The target was a universal stress protein from Archaea.

Target sequence: MFERILIAMDKSEQSKRAAKKGVWLAKNNNASVIGVHVLDVDELDIMDVGSEEVALLKKEQRERGELALKYLEGLVKKEGLRYEKILTEGVPEKTILEVARNHSVDLIVLGTHGRKGIASLLDPELSDEIVKESPDCPIMVVP

Starting minibinder: DEEEEALEAIAEARDVVDEDDRRRRLQFAQLVRDDPDDDSTIILELFKGGIDAIFVIEKDDDGKIRFRAYRRRRQ

Here is the predicted structure of the unmutated complex.
């Protein structure tokens, strides 16, 4: 039984497909949904631009993240489920795992862009994969 | 019923899990079965006891549930 599901969001179509499946599962469990968008600090590593230009890029990225979380809100509220949004800065995979732990999430839902190296998960040599941070709960990846 | 047998095989995947994990896997299989999307595929990553288990659950062109399991030991 799932009670609290984290769904990682961006504006991609992959993320929207993941959101639909995550909300379908949340509906069948009457689970609350936490929508997360992580502003990727490594994408903002622009060494040759001024601080004002970085601030503008962050603002644009934040606005896109808010739109993605609004899309998810629409899906969740249509089903009558509780929704909380979190928009924060960090390294996406690490930050998603930290948010999941801090909120006692029992399922993490990602699109393929939210789980770096998903193609390597399907590689026949999976037993030789480099160790990654371990989640405390299952991760559902929707391709 | 072939679908019910496939769902039970997914739930009984013996390499990783206790009873609560078996019940959760059955829900994921039911998600794939009952999702109206005809491209219904999910990939589950479970970590327990230093072992990373990956499950691919998908619906084929005939509407049958297919299940594949992979394991790796974290280094």
């Amino acid at each position: 039984m799932f009670e609290r599901i984290l769904i990682a969001m961006d504006k991609s179509e992959q993320s929207k497909r993941a959101a639909k499946k995550g909300v379908w599962l949340a509906k069948n469990n009457n689970a609350s949904v936490i929508g997360v968008h992580v502003l990727d600090v490594d994408e903002l590593d622009i060494m040759d631009v001024g601080s004002e230009e970085v601030a503008l890029l962050k603002k644009e990225q934040r606005e896109r993240g808010e739109l993605a979380l609004k899309y998810l809100e629409g899906l969740v509220k249509k089903e009558g489920l509780r929704y909380e949004k979190i928009l924060t800065e960090g390294v996406p995979e690490k930050t998603i795992l930290e948010v999941a732990r801090n909120h006692s999430v029992d399922l993490i839902v990602l699109g393929t862009h939210g789980r770096k190296g998903i193609a390597s998960l399907l590689d026949p040599e999976l037993s030789d994969e480099i160790v990654k941070e371990s989640p405390d709960c299952p991760i559902m990846v929707v391709p | 019923d072939e679908e019910e047998e496939a769902l039970e095989a997914i739930a009984e995947a013996r390499d990783v899990v206790d009873e609560d994990d078996r019940r959760r896997r059955l829900q994921f299989a039911q998600l794939v079965r009952d999702d109206p999307d005809d491209d219904s595929t999910i990939i589950l990553e479970l970590f327990k006891g230093g072992i990373d288990a990956i499950f691919v659950i998908e619906k084929d062109d005939d509407g049958k549930i297919r299940f594949r399991a992979y394991r790796r030991r974290r280094q």

Every structure and every effect on binding described here was a computational prediction, and none was measured.

The first step was T41→L, in a binder loop where threonine packed against the target's P143. Relative to the parent, the best design so far and here the starting one, the swap made an equivalent predicted binder. Leucine touched the same proline, so its extra nonpolar bulk apparently found nothing more to cover. T41 stayed.

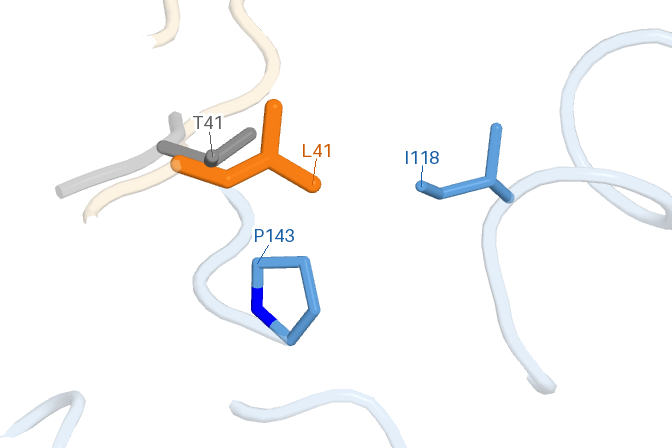
T41→L near the target's I118 and P143, with the old side chain gray, the new one orange and target residues blue. The close-ups each come from a single predicted structure, whose polar contacts are dashed; a bond that most other predictions lack is treated as absent in the text.

L44→A shortened a side chain on the binder's first strand that rested on the target's M140. The computed verdict was much worse binding. No reliable bound arrangement emerged, and the swap was dropped. The flanking binder residues, I43 and E45, formed backbone hydrogen bonds with the target's V141 and I139, and a methyl group was probably too small to support that strand pairing.

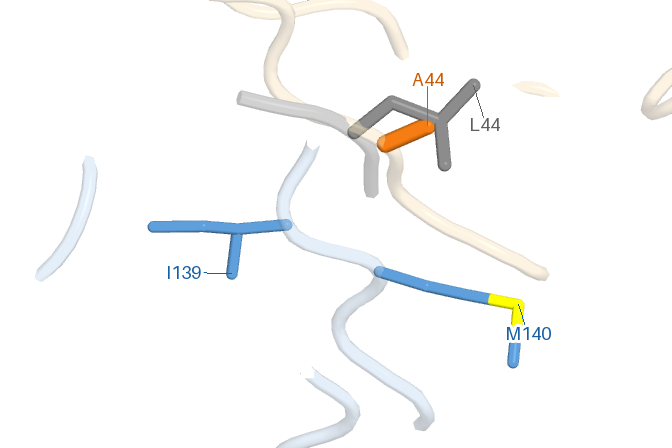
L44→A beside the target's I139 and M140.

Q30→L and R74→T came together. Q30, on the binder's second helix, grazed the target's W24, while R74, in a loop, hydrogen-bonded to the backbone of the target's E133. Predicted binding deteriorated sharply, and the pair was discarded. The variant could not be placed with confidence. Threonine may have been too short to reach E133, but neither swap was tested alone.

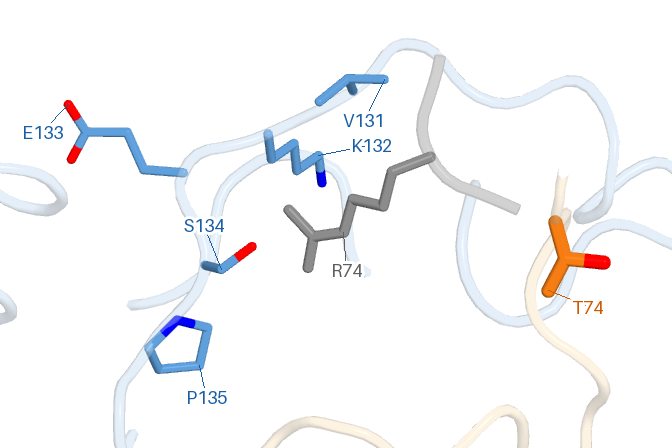
R74→T near the target's V131 to P135, with the variant laid onto the parent's pose.

The next step combined R24→F and L44→I. The binder's R24, on the second helix, lay against the target's F2, and its L44 against M140. Modelled binding was better than the parent's, and both swaps were carried forward. F24 covered the target's M1, F2 and P138, while I44 still met M140. An aromatic ring plausibly suited that nonpolar patch, and β-branched isoleucine favors strands, so either could have contributed.

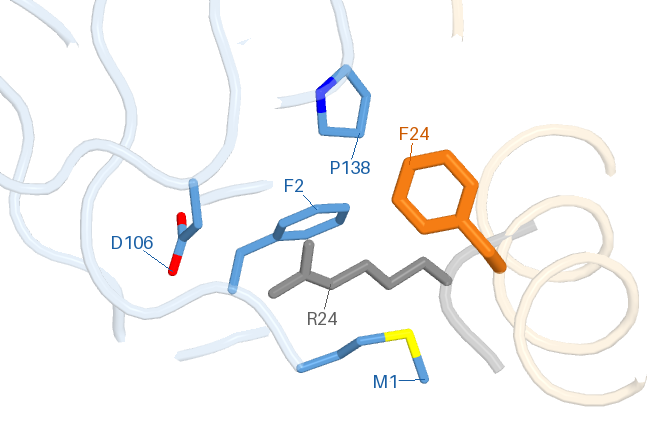
R24→F among the target's M1, F2, D106 and P138.

D35→A and V56→K altered a loop aspartate that formed a salt bridge with the target's K21 and a second-strand valine that packed on the target's L122. Together they made a far poorer predicted binder and were not kept. A35 only brushed the target's K21 and W24, and K56 found no lasting partner. Losing the charge pair, putting a charge beside a nonpolar surface, or both could have been responsible.

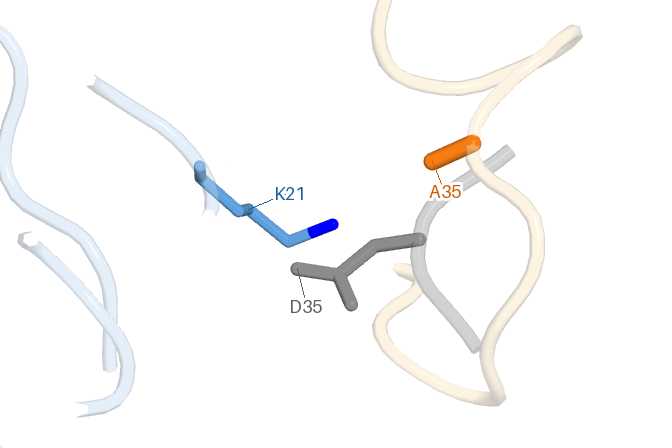
D35→A beside the target's K21.

D52→L replaced an aspartate on the binder's second strand that had no consistent contact with the target. The predicted verdict was steady binding. Leucine did not engage the target either, although the binder's F47 gained a contact with V131. A nonpolar side chain presumably offered little without a surface to bury against, and the parent was retained.

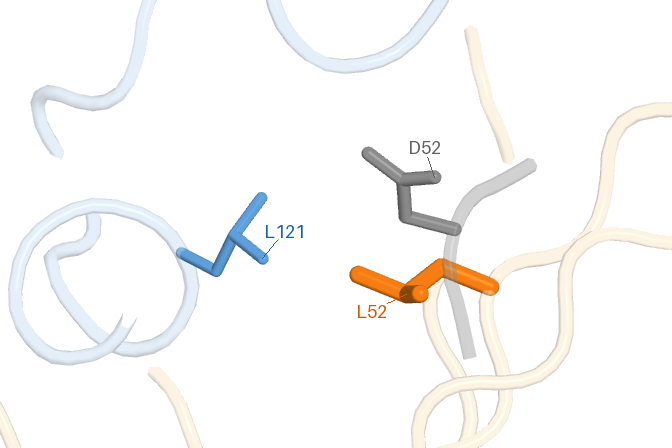
D52→L near the target's L121.

I42→V trimmed a first-strand residue that packed against the target's K21 and M140. Computed binding remained comparable. Valine preserved both contacts and the β-branched shape, suggesting that isoleucine's extra carbon was dispensable. The parent kept I42.

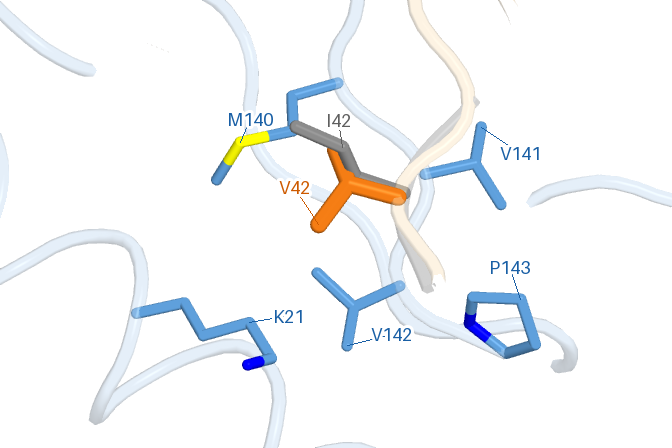
I42→V among the target's K21 and M140 to P143.

S40→Y changed a binder loop serine that hydrogen-bonded to the target's K21. Predicted binding was far worse than the parent's, so serine stayed. Tyrosine packed against the lysine without the hydrogen bond, and the binder's V56 picked up the target's I118. The large ring may have crowded a site better suited to a small side chain.

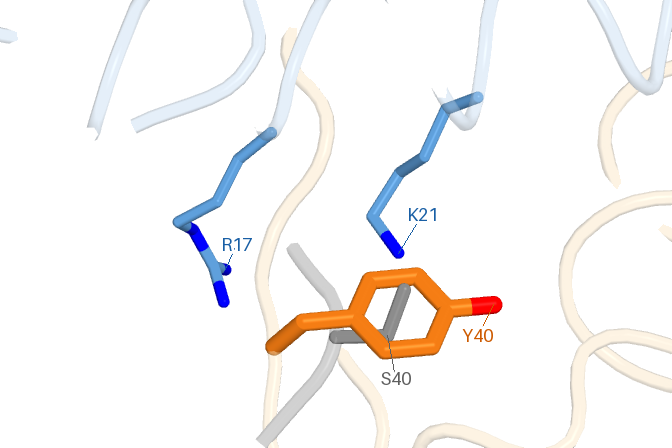
S40→Y near the target's R17 and K21.

F24→Y added a hydroxyl to the binder ring that covered the target's M1, F2 and P138. This made a much poorer binder in the prediction, with no dependable pose, and was rejected. One possibility is that the rigid ring held its hydroxyl against nonpolar surface, whereas the original, flexible arginine could turn its polar tip toward water.

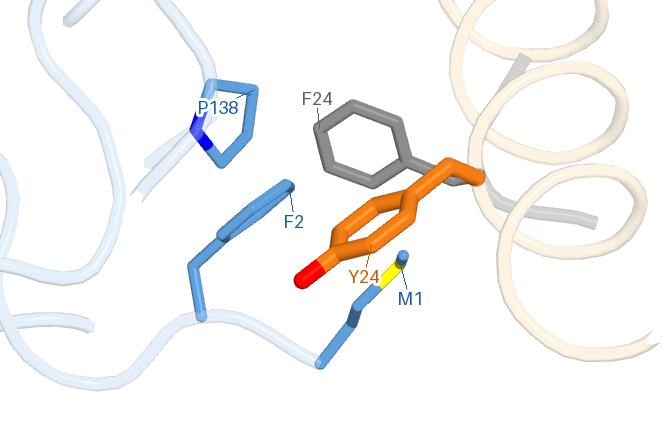
F24→Y beside the target's M1, F2 and P138.

F28→L and F47→V exchanged two of the binder's aromatic residues. F28, on the second helix, touched the target's F2, L25, L107 and M140, and F47, on the first strand, touched S134. The modelled verdict was improved binding, and the variant became the parent.

L28 scarcely reached the target's M140, and V47 lay on P135. The binder's Q27 and Q30 gained packing on the target's W24. Meanwhile its F24 lost P138, its L31 lost M140, and its S40 no longer hydrogen-bonded to K21. These contacts did not readily explain the gain. Smaller side chains may have let the binder settle differently, but the credit could not be divided.

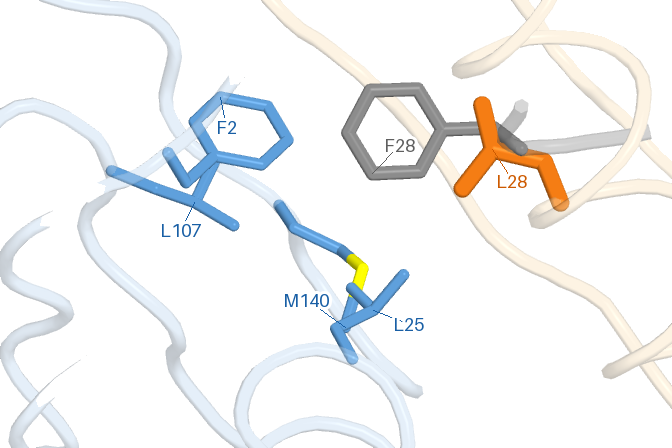
F28→L among the target's F2, L25, L107 and M140.

Q27→Y changed a second-helix glutamine that packed on the target's W24 and L25 and hydrogen-bonded to N29. Predicted binding deteriorated greatly, and the swap was set aside. Tyrosine kept L25 and N29 and reached the target's M1 and F2, but left W24. The binder's Q30 also lost W24 and its L31 lost K21, although its D34 gained W24. The ring probably shifted the helix out of a better fit.

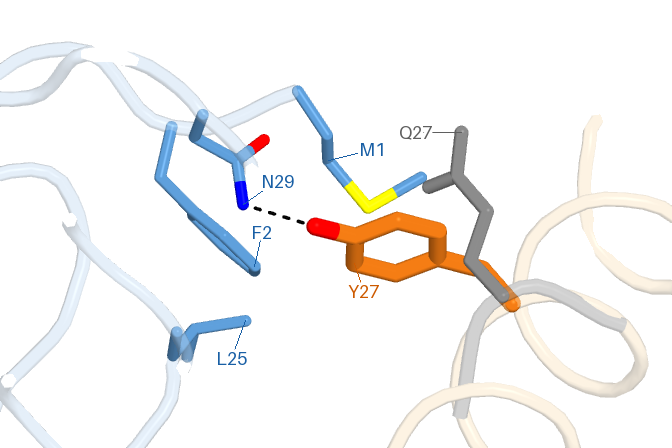
Q27→Y near the target's M1, F2, L25 and N29, with the parent laid onto the new pose.

Q27→Y was then paired with L46→Y. The binder's Q27 held the target's W24, L25 and N29 as before, and L46, on the first strand, packed on P138. Computed binding was far below the parent's, and neither swap was kept. No credible pose was found. Since Y27 had been harmful alone, this step said little about position 46.

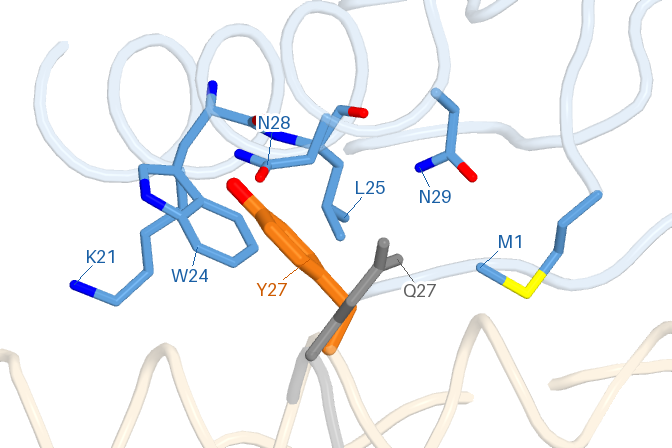
Q27→Y near the target's M1, K21, W24, L25, N28 and N29, with the variant laid onto the parent's pose.

S40→E and E58→K came next. The binder's S40 now only skimmed the target's K21, and E58, on the second strand, had no regular partner. The pair made a far poorer predicted binder, without a trustworthy pose, and was dropped. Glutamate might have been expected to pair with K21, but a larger residue may again have disturbed the loop. The new lysine could equally have been at fault.

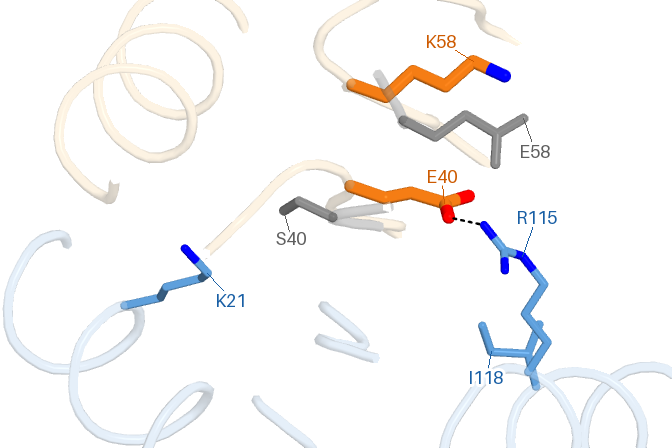
S40→E and E58→K with the target's K21, R115 and I118.

D52→L was tried again on the current parent, in which the aspartate still made no stable target contact. The computed verdict was improved binding, and the swap was adopted. Leucine now packed on the target's L121 and I130. The binder's V47 gained V131 and S134 and its I54 gained I118, while its I43 lost L121 and its Y70 lost L122.

The two parents given this swap differed only by F28→L and F47→V, which had perhaps opened the way to this nonpolar patch. A swap that was neutral in one background could thus be useful in another.

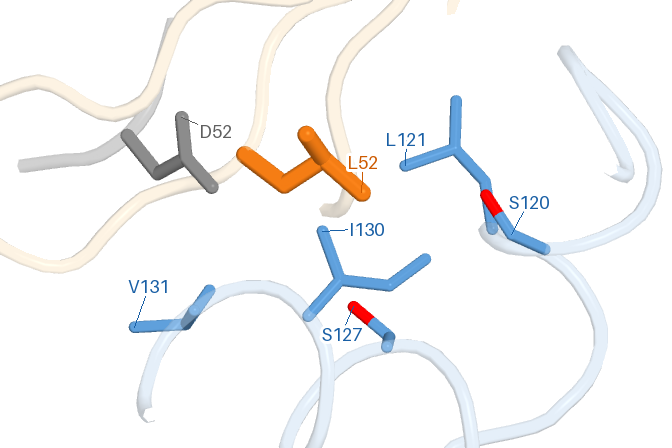
D52→L among the target's S120, L121, S127, I130 and V131.

D38→P changed a binder loop residue with no persistent target contact. Predicted binding improved, and the variant became the parent. Proline did not engage the target either, so contacts offered no explanation. Its ring restricts the backbone and may have steadied the loop leading into the first strand.

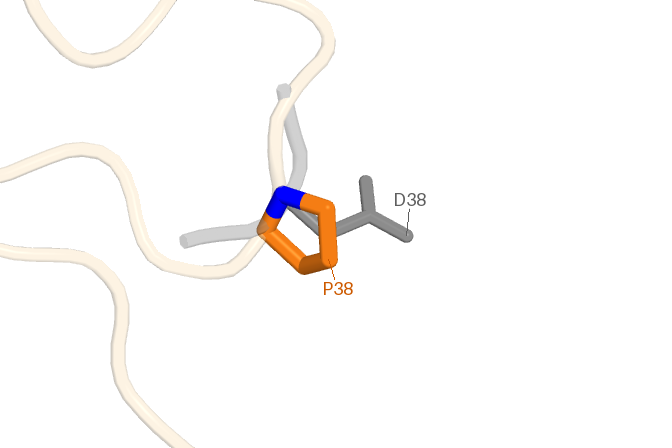
D38→P, with no target residue close enough to be drawn.

Q27→Y was combined with V32→L, both on the binder's second helix. Q27 still met the target's W24, L25 and N29, while V32 had no steady partner. Modelled binding was far worse than the parent's, and the pair was rejected.

Y27 touched the target's M1 and L25 and hydrogen-bonded to N29, and L32 grazed K21. The binder's L31, I43 and V47 gained N28, L121 and I130, respectively, but its R23 lost M1. As with Y27 alone, the binder's Q30 lost W24 and its L31 lost K21, which suggested the same displacement of the helix.

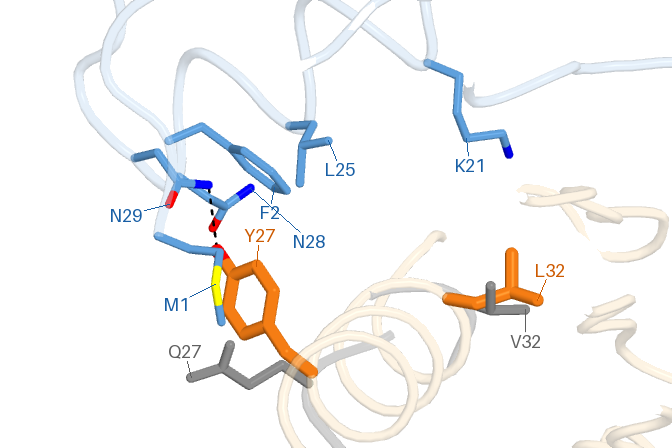
Q27→Y and V32→L near the target's M1, F2, K21, L25, N28 and N29, with the parent laid onto the new pose.

The best design carried R24→F, F28→L, D38→P, L44→I, F47→V and D52→L. It had a confidently modelled interface and was predicted to bind far better than the starting design.

Final sequence: DEEEEALEAIAEARDVVDEDDRRFRLQLAQLVRDDPDPDSTIIIELVKGGILAIFVIEKDDDGKIRFRAYRRRRQ

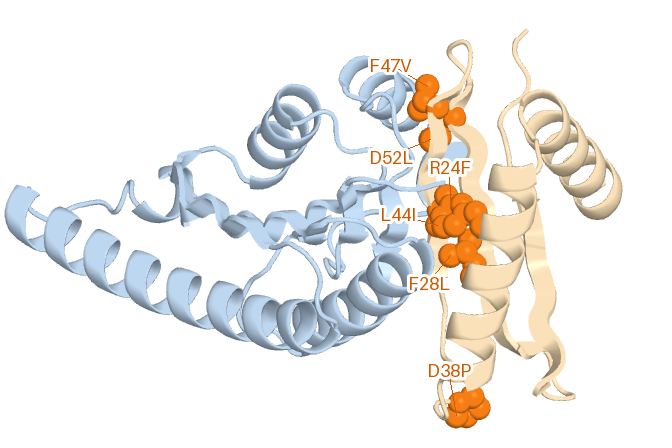
The final complex, with the target pale blue, the binder pale orange and side chains that differ from the start as orange spheres.

Against this target, the predictions favored a binder strand paired through the backbones of I43 and E45 with the target's V141 and I139, with E45 also forming a salt bridge to R115. Aliphatic side chains lined this strand: isoleucine or valine at 42 and isoleucine or leucine at 44 against the target's M140, L46 against P138, and V47 against V131 and S134. Nearby, the binder's L52, I54, V56 and Y70 covered the target's nonpolar I118, L121 and I130, and its R72 hydrogen-bonded to the backbone of L121.

On the binder's helix, the favored arrangement put phenylalanine at 24 against the target's M1 and F2, glutamine at 27 against W24, L25 and N29, and Q30 and L31 on W24. The following loop had D35 paired with the target's K21, proline at 38 and a small serine at 40.

The predictions disfavored alanine at binder position 44 and tyrosine at 24, 27 or 40. Removing D35 or placing a charge at 56 also looked risky, though those swaps were only tested together. Overall, the favored side chains were those that fitted their patch, and they were often not the largest ones tried.